The target, a putative quinol monooxygenase from Ectobacillus: MIIIHATLTIDATKEALFLQEITPLLEASRAEEGNISYTLTKNAQKENEFIMVEVWKDLRAVSAHNTSTHFTAFSENARDFVIAPIELKMYEASTLK

The starting design, an 86-residue minibinder with three helices: QEFSEEEKEKVKIIKMMLKQMLKMIRRRKRRLKKKGDEDDEELEKKLDKAEKALIKLLKYLKKGDNKDFKEIIEKFMKIMEMYLLL

In silico complex, binder last:
């Protein structure tokens, strides 16, 4: 199981448009076979900071997501909203023995 | 030099992902040149940097001499961060 945290710092003047444009990504990503969850969160302690919390079955599912039409469509527009490099953290989770 | 079977499978998937990302970056570069009106020097620099990093990691994975799985993952993650904003 793969857990991803993608931290996005958003231009405050464009937050409403960002939330509008990310909705199709959220819906389509949750419909992917290998998706366990796909949740956009807002940092309560840091304005303009959002974290996408993603849970995927395996690395193949992450690969399919990163090459999907819904991901690439949003990614090409994301440059207009994001004002800092995206910080990406990826974790592997496994069942305890 | 010995990766576990699970690590070998992850490296195989990572190679596939890098090749797909490289193809997409090269396609994006061609589209950018075709438009001519898009004078986005910053995007061109980002695409070039990502392409170089992808080629470098693919070469590294084809060589038989460096087998540190943690290092492969670290380099892959940096490329992923670059790719997310292209």

The site combines a helical surface with neighbouring strands and loops. Binder helix 1 runs past target Leu59, Ser63 and Thr67, forming salt bridges with target Arg60, Glu76 and Glu92. Helix 2 touches target Arg79, while helix 3 covers the hydrophobic target residues Phe71, Ile86, Leu88 and Met90. Below, residues not labelled as the target's belong to the binder.

All structures and binding outcomes here are computational estimates, and none has been measured.

## Variant 1

Problem: What does Met17→Asn + Gln20→Lys do to the starting design?

Solution: Predicted binding is greatly improved, making this the running best. Met17 rested against target Val62 and Ser63, whereas Asn17 hydrogen-bonds to target Ser63 and Asn66. Lys20 keeps the contact with target Thr67. A small amide plausibly suits this polar patch, though neither swap is tested alone.

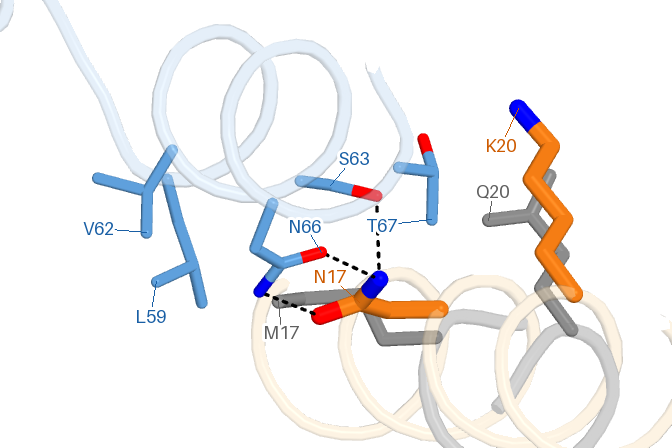
Met17→Asn + Gln20→Lys near target Ser63, Asn66 and Thr67, with old side chains gray, new ones orange and target residues blue. Each close-up shows one of several predicted models, with close polar atoms joined by dashes; only those that persist from model to model count as bonds in the text.

## Variant 2

Problem: How does Ile13→Val + Glu81→Arg compare with the running best?

Solution: Predicted binding is essentially unchanged, and neither swap is kept. Valine preserves the contacts with target Leu59 and Arg60. In helix 3, Arg81 still touches target Leu88 but loses the hydrogen bond to its backbone, so that bond appears dispensable here.

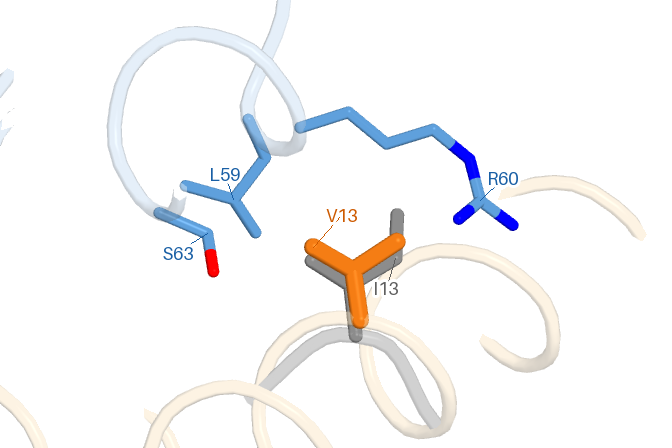
Ile13→Val beside target Leu59, Arg60 and Ser63.

## Variant 3

Problem: What follows from Ile13→Glu + Leu43→Trp?

Solution: Predicted affinity is much lower. Glu13 forms a salt bridge with target Arg60 but leaves target Leu59, and the binder shifts, breaking Glu9's salt bridge. Trp43 still meets target Arg79. Placing a charge beside a hydrophobic residue may be what unsettles helix 1.

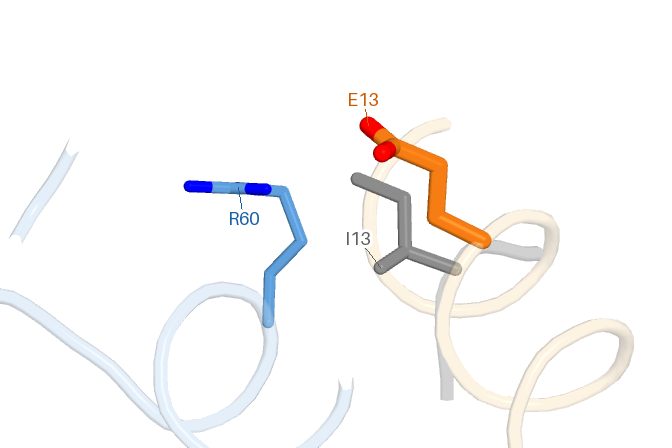
Ile13→Glu near target Arg60, with the old binder laid onto the new pose.

## Variant 4

Problem: How does Arg28→Gly + Glu81→Lys fare?

Solution: Predicted binding is sharply reduced, and the binder cannot be placed reliably. Glycine removes the side chain that paired with target Glu76 and tends to destabilize helices, while Lys81 reverses a charge beside target Leu88. Either could contribute.

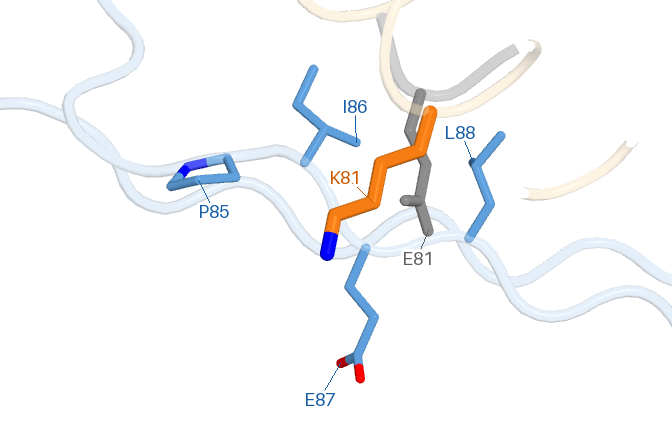
Glu81→Lys near target Ile86, Glu87 and Leu88, overlaid on the earlier pose.

## Variant 5

Problem: What happens with Ile13→Trp + Met16→Gln + Arg28→Tyr + Glu81→Ile?

Solution: Predicted affinity is far lower, with no dependable pose to explain why. Tryptophan may be too bulky beside target Leu59 and Arg60, and tyrosine cannot form a salt bridge with target Glu76. Ile81 has no polar side chain to offer, while Met16 had little contact to lose.

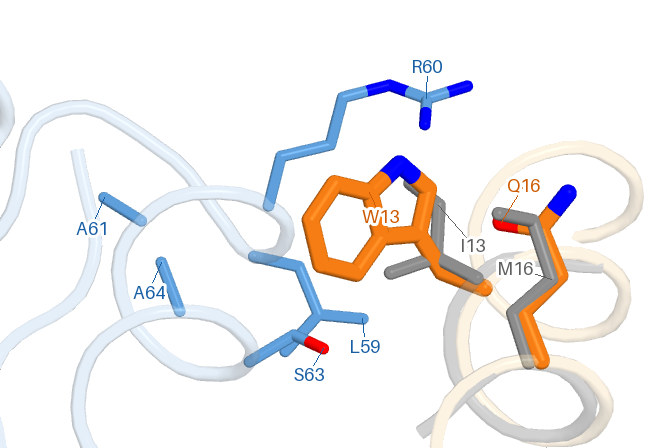
Ile13→Trp + Met16→Gln near target Leu59 and Arg60, overlaid on the earlier pose.

## Variant 6

Problem: What is the effect of Lys10→Leu + Arg31→His?

Solution: The pair greatly reduces predicted binding. Leu10 stays against target Leu59 but loses the salt bridge to target Glu92, and His31 lets go of target Glu76. Asn17's bond to target Asn66 also disappears. Losing charge pairs toward both ends of helix 1 probably loosens it.

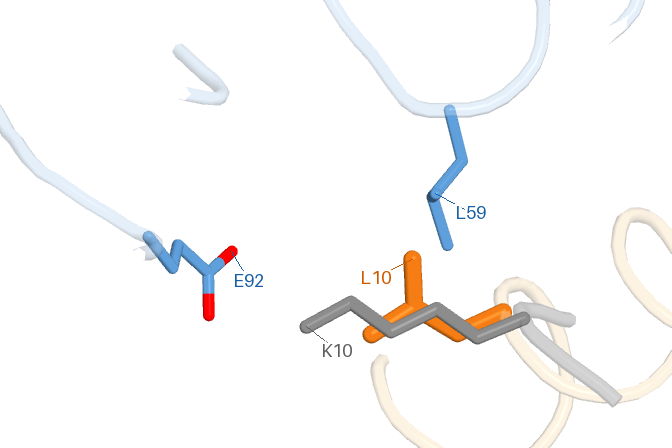
Lys10→Leu beside target Leu59 and Glu92.

## Variant 7

Problem: Where does Ile13→Thr + Met24→Ala + Arg31→Ala + Glu81→Asp lead?

Solution: Predicted affinity is much lower, and no trustworthy arrangement emerges. All four swaps shrink side chains that reached the target, at target Leu59, Thr72, Glu76 and Leu88 respectively. The cost may be cumulative, but cannot be apportioned.

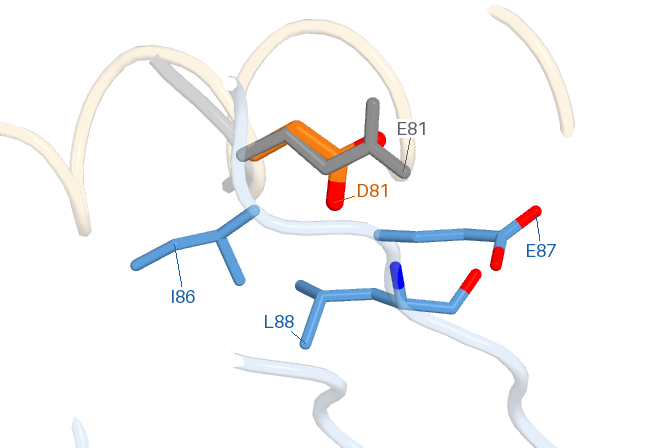
Glu81→Asp near target Ile86, Glu87 and Leu88, overlaid on the earlier pose.

## Variant 8

Problem: What does Glu81→Lys + Leu85→Glu do in helix 3?

Solution: Predicted binding is reduced. Lys81 only grazes the target, losing the bond to target Leu88. Glu85 gains a hydrogen bond to the backbone of target Ile86 but gives up leucine's contact with target Val82, seemingly a poor trade on this hydrophobic surface.

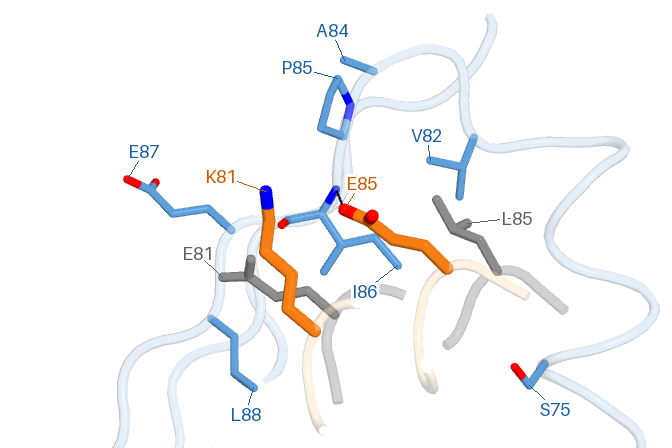
Glu81→Lys + Leu85→Glu near target Val82, Ile86 and Leu88.

## Variant 9

Problem: How does the design respond to Glu9→Ala + Glu81→Leu?

Solution: Predicted binding is strongly reduced. Ala9 cannot pair with target Arg60, and Leu81 leans on target Ile86 instead of bonding to target Leu88. Helices 1 and 3 each lose a polar attachment, which together may explain the drop.

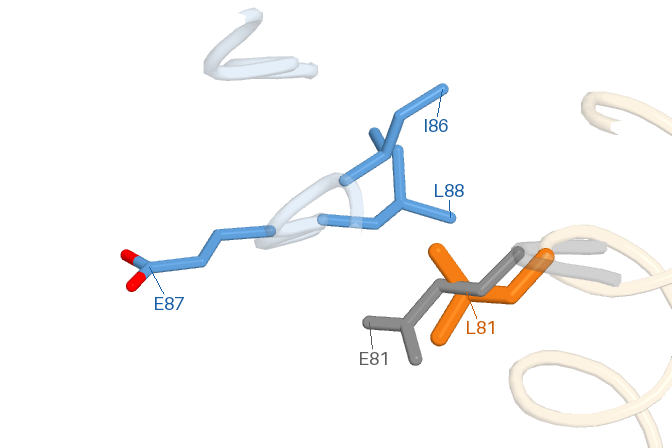
Glu81→Leu beside target Ile86, Glu87 and Leu88.

## Variant 10

Problem: What comes of Ile13→Gln + Leu86→Phe?

Solution: Predicted affinity is far lower. The terminal Phe86 reaches target Phe71 and Ile86, but the binder shifts, Gln13 loses target Leu59, and Glu9 separates from target Arg60. The resemblance to variant 3 suggests that polar side chains suit position 13 poorly.

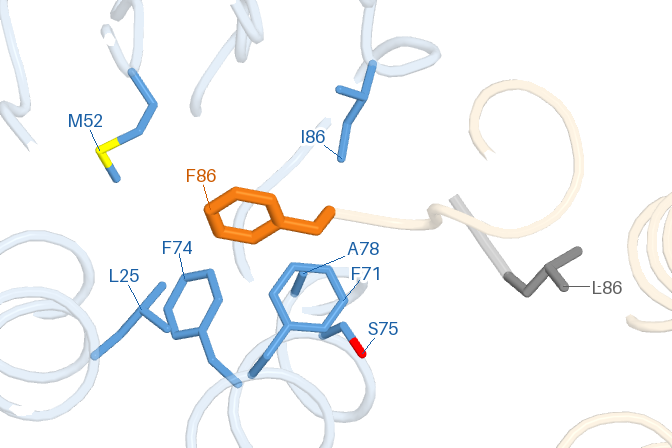
Leu86→Phe near target Phe71 and Ile86, with the old binder laid onto the new pose.

## Variant 11

Problem: How does Glu6→Lys + Leu84→Ala fare?

Solution: Predicted affinity is higher, and this becomes the running best. Glu6 sat near the like-charged target Glu92, so Lys6 may relieve repulsion despite making no lasting contact. Ala84 gives up packing against target Phe71, Ile86 and Leu88, while its backbone hydrogen-bonds to target Ser75. The contacts do not show whether that trimming helps or is merely tolerated.

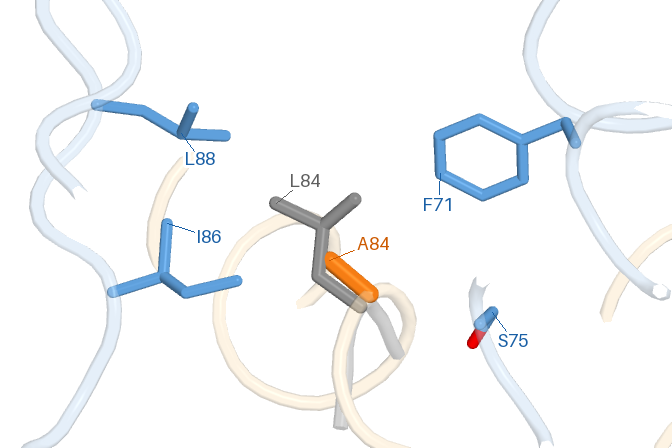
Leu84→Ala near target Phe71, Ser75, Ile86 and Leu88.

## Variant 12

Problem: What happens with Glu9→Lys + Asn17→Ser + Glu81→Lys + Leu85→Gln?

Solution: Predicted binding is greatly reduced. Lys9 loses the salt bridge to target Arg60, Ser17 bonds to target Ser63 but misses target Asn66, and Lys81 scarcely reaches target Leu88. Gln85 trades contact with target Val82 for a bond to the backbone of target Ile86, apparently too little compensation.

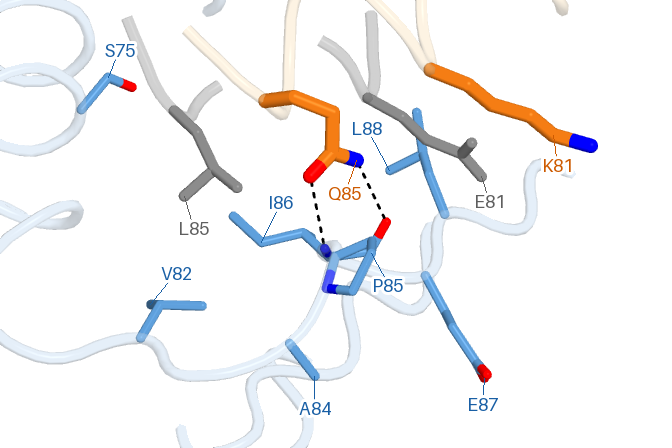
Glu81→Lys + Leu85→Gln near target Val82, Ile86 and Leu88.

## Variant 13

Problem: What is the effect of Lys12→Glu + Arg28→Lys?

Solution: Predicted binding is about unchanged, so the running best stands. Position 12 makes no consistent contact either way. Lys28 loses the salt bridge to target Glu76 and remains near the positive target Arg79. Perhaps that repulsion was already offsetting the bridge's value.

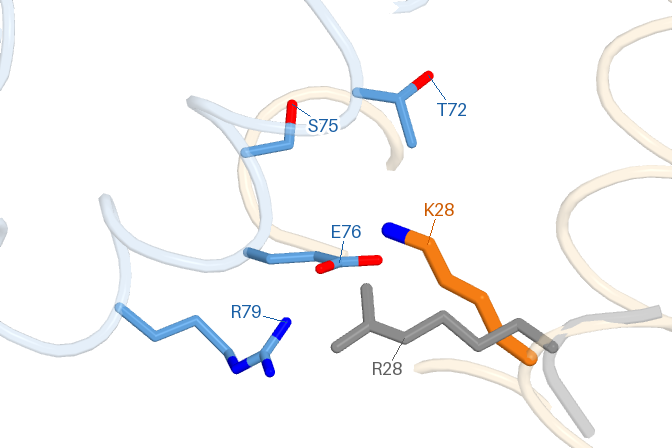
Arg28→Lys beside target Glu76 and Arg79.

## Variant 14

Problem: What follows from Phe76→Thr + Leu85→His?

Solution: Predicted affinity is much lower, and the binder's placement becomes uncertain. Histidine replaces a leucine that fitted against target Val82 and Ile86. Phe76 only brushed target Met90, so any cost there might involve the binder's own fold, which the contacts cannot confirm.

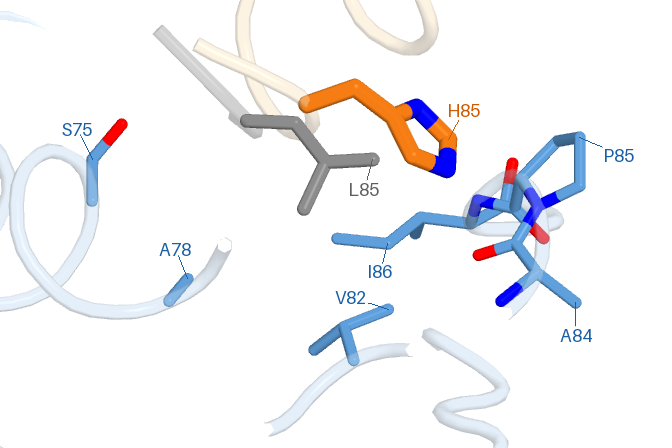
Leu85→His near target Val82 and Ile86, overlaid on the earlier pose.

## Variant 15

Problem: Where does Asn17→Tyr + Lys46→Glu lead?

Solution: These swaps sharply reduce predicted binding. Tyr17 keeps a hydrogen bond to target Asn66 but not to target Ser63, while position 46 still only skims target Arg79. Glu9 loses its bridge to target Arg60 and Lys10 leaves target Leu59, suggesting that the large ring nudges helix 1.

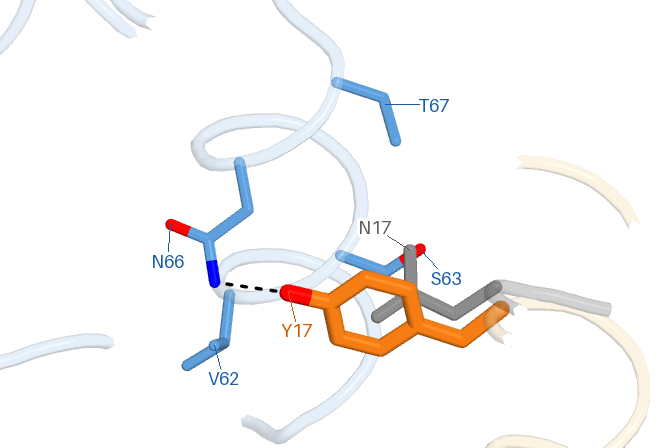
Asn17→Tyr beside target Val62, Ser63 and Asn66.

## Variant 16

Problem: What comes of Asn17→Asp + Leu43→Asn + Tyr83→Phe + Leu86→Phe?

Solution: Predicted affinity is lower. Asn43 gains a hydrogen bond to target Arg79, but Asp17 loses one to target Ser63. Phe83 drops the bond to the backbone of target Asn66, and positions 83 and 86 both lose backbone bonds to target Ser75. No single swap can be blamed.

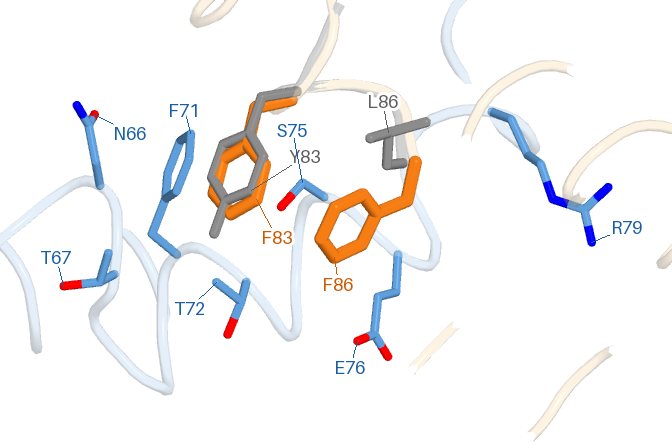
Tyr83→Phe + Leu86→Phe near target Asn66, Phe71 and Ser75.

## Variant 17

Problem: How does the design respond to Met24→Ile + Glu38→Asn + Met77→Ile + Tyr83→Phe?

Solution: Predicted binding is improved, and all four swaps join the running best. Ile24 still meets target Thr67 and Thr72, and Ile77 still covers target Leu88 and Met90. Phe83 gives up its hydrogen bonds and lies against target Phe71 and Thr72, while loop residue Asn38 has no stable contact. Asn17 adds a bond to the backbone of target Ser63. Isoleucine, less flexible than methionine, may pack at lower cost, but the credit belongs to the set.

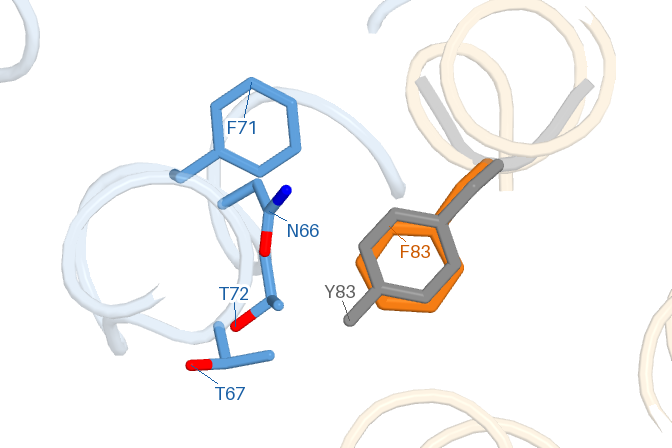
Tyr83→Phe beside target Asn66, Phe71 and Thr72.

## Variant 18

Problem: What does Lys10→His + Asn17→His + Ile24→Tyr + Lys46→Trp do?

Solution: Predicted affinity is lower. His10 loses the salt bridge to target Glu92, though Lys6 picks it up. Tyr24 leaves target Thr67 and bonds to target Glu76, and Trp46 hardly meets target Arg79. His17 touches target Asn66 without bonding to it, plausibly part of the cost.

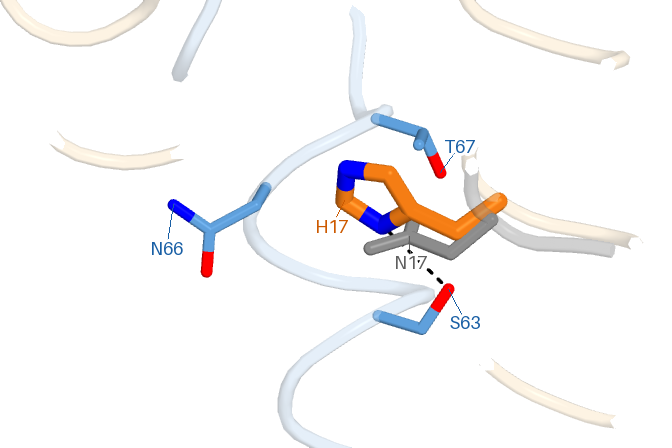
Asn17→His beside target Ser63, Asn66 and Thr67.

## Variant 19

Problem: How does Lys10→Tyr + Arg28→Lys + Glu44→Met + Ile73→Met compare?

Solution: Predicted binding is effectively unchanged, and the swaps are not kept. Tyr10 rests on target Leu59 and hydrogen-bonds to target Glu92, which also pairs with Lys6. Lys28 retains the bridge to target Glu76 this time, while Met44 and Met73 make little or no contact. The replacements seem to fill the old roles.

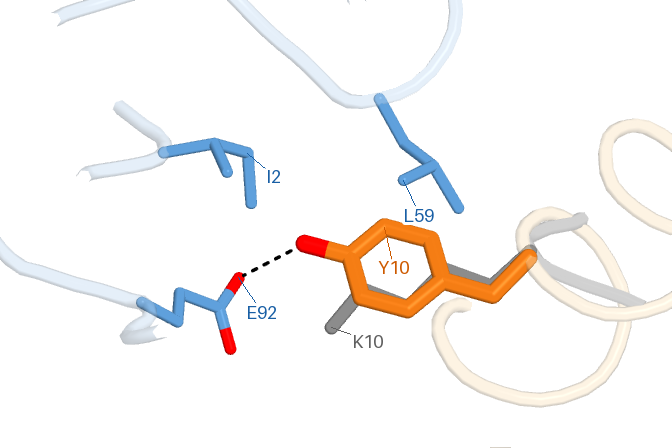
Lys10→Tyr beside target Ile2, Leu59 and Glu92.

## What the target wants

The best design overall is variant 17: QEFSEKEKEKVKIIKMNLKKMLKIIRRRKRRLKKKGDNDDEELEKKLDKAEKALIKLLKYLKKGDNKDFKEIIEKFIKIMEMFALL

It carries Glu6→Lys + Met17→Asn + Gln20→Lys + Met24→Ile + Glu38→Asn + Met77→Ile + Tyr83→Phe + Leu84→Ala. Its predicted affinity is much higher than the starting design's, and its interface is modelled with confidence.

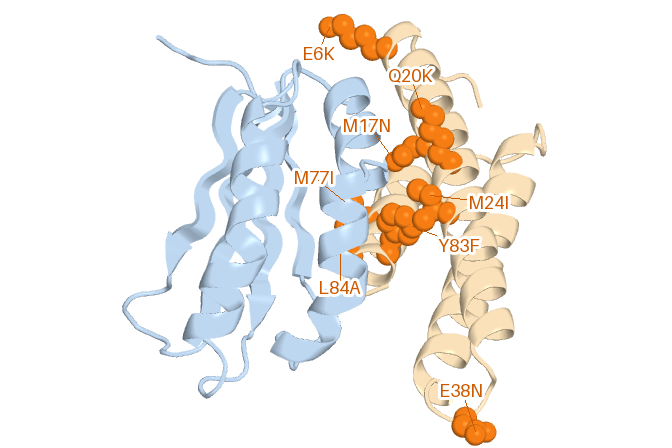
The final complex, with the target pale blue, the binder pale orange and changed side chains as orange spheres.

Because the swaps always come in groups, preferences at single positions are inferences. Along helix 1, the predictions favor a compact hydrophobic residue, Ile or Val, at 13 against target Leu59, and Asn17 bonding to both target Ser63 and Asn66. Lys20 and Ile24 cover target Thr67. Flanking these, they favor complementary partners: Glu9 for target Arg60, Lys or Tyr at 10 for target Glu92, and positive residues at 28 and 31 for target Glu76.

Along helix 3, the predictions favor hydrophobic side chains: Ile77 and Met80 on target Leu88 and Met90, Phe83 on target Phe71, and Leu85 on target Val82 and Ile86. Glu81 suits the strand at target Leu88, with arginine the only replacement seen without a predicted loss, and alanine suffices at 84.

They disfavor polar or very bulky residues at 13, rings at 17, polar residues at 85 and possibly negative charge at 6, along with removing several salt bridges or hydrogen bonds at once.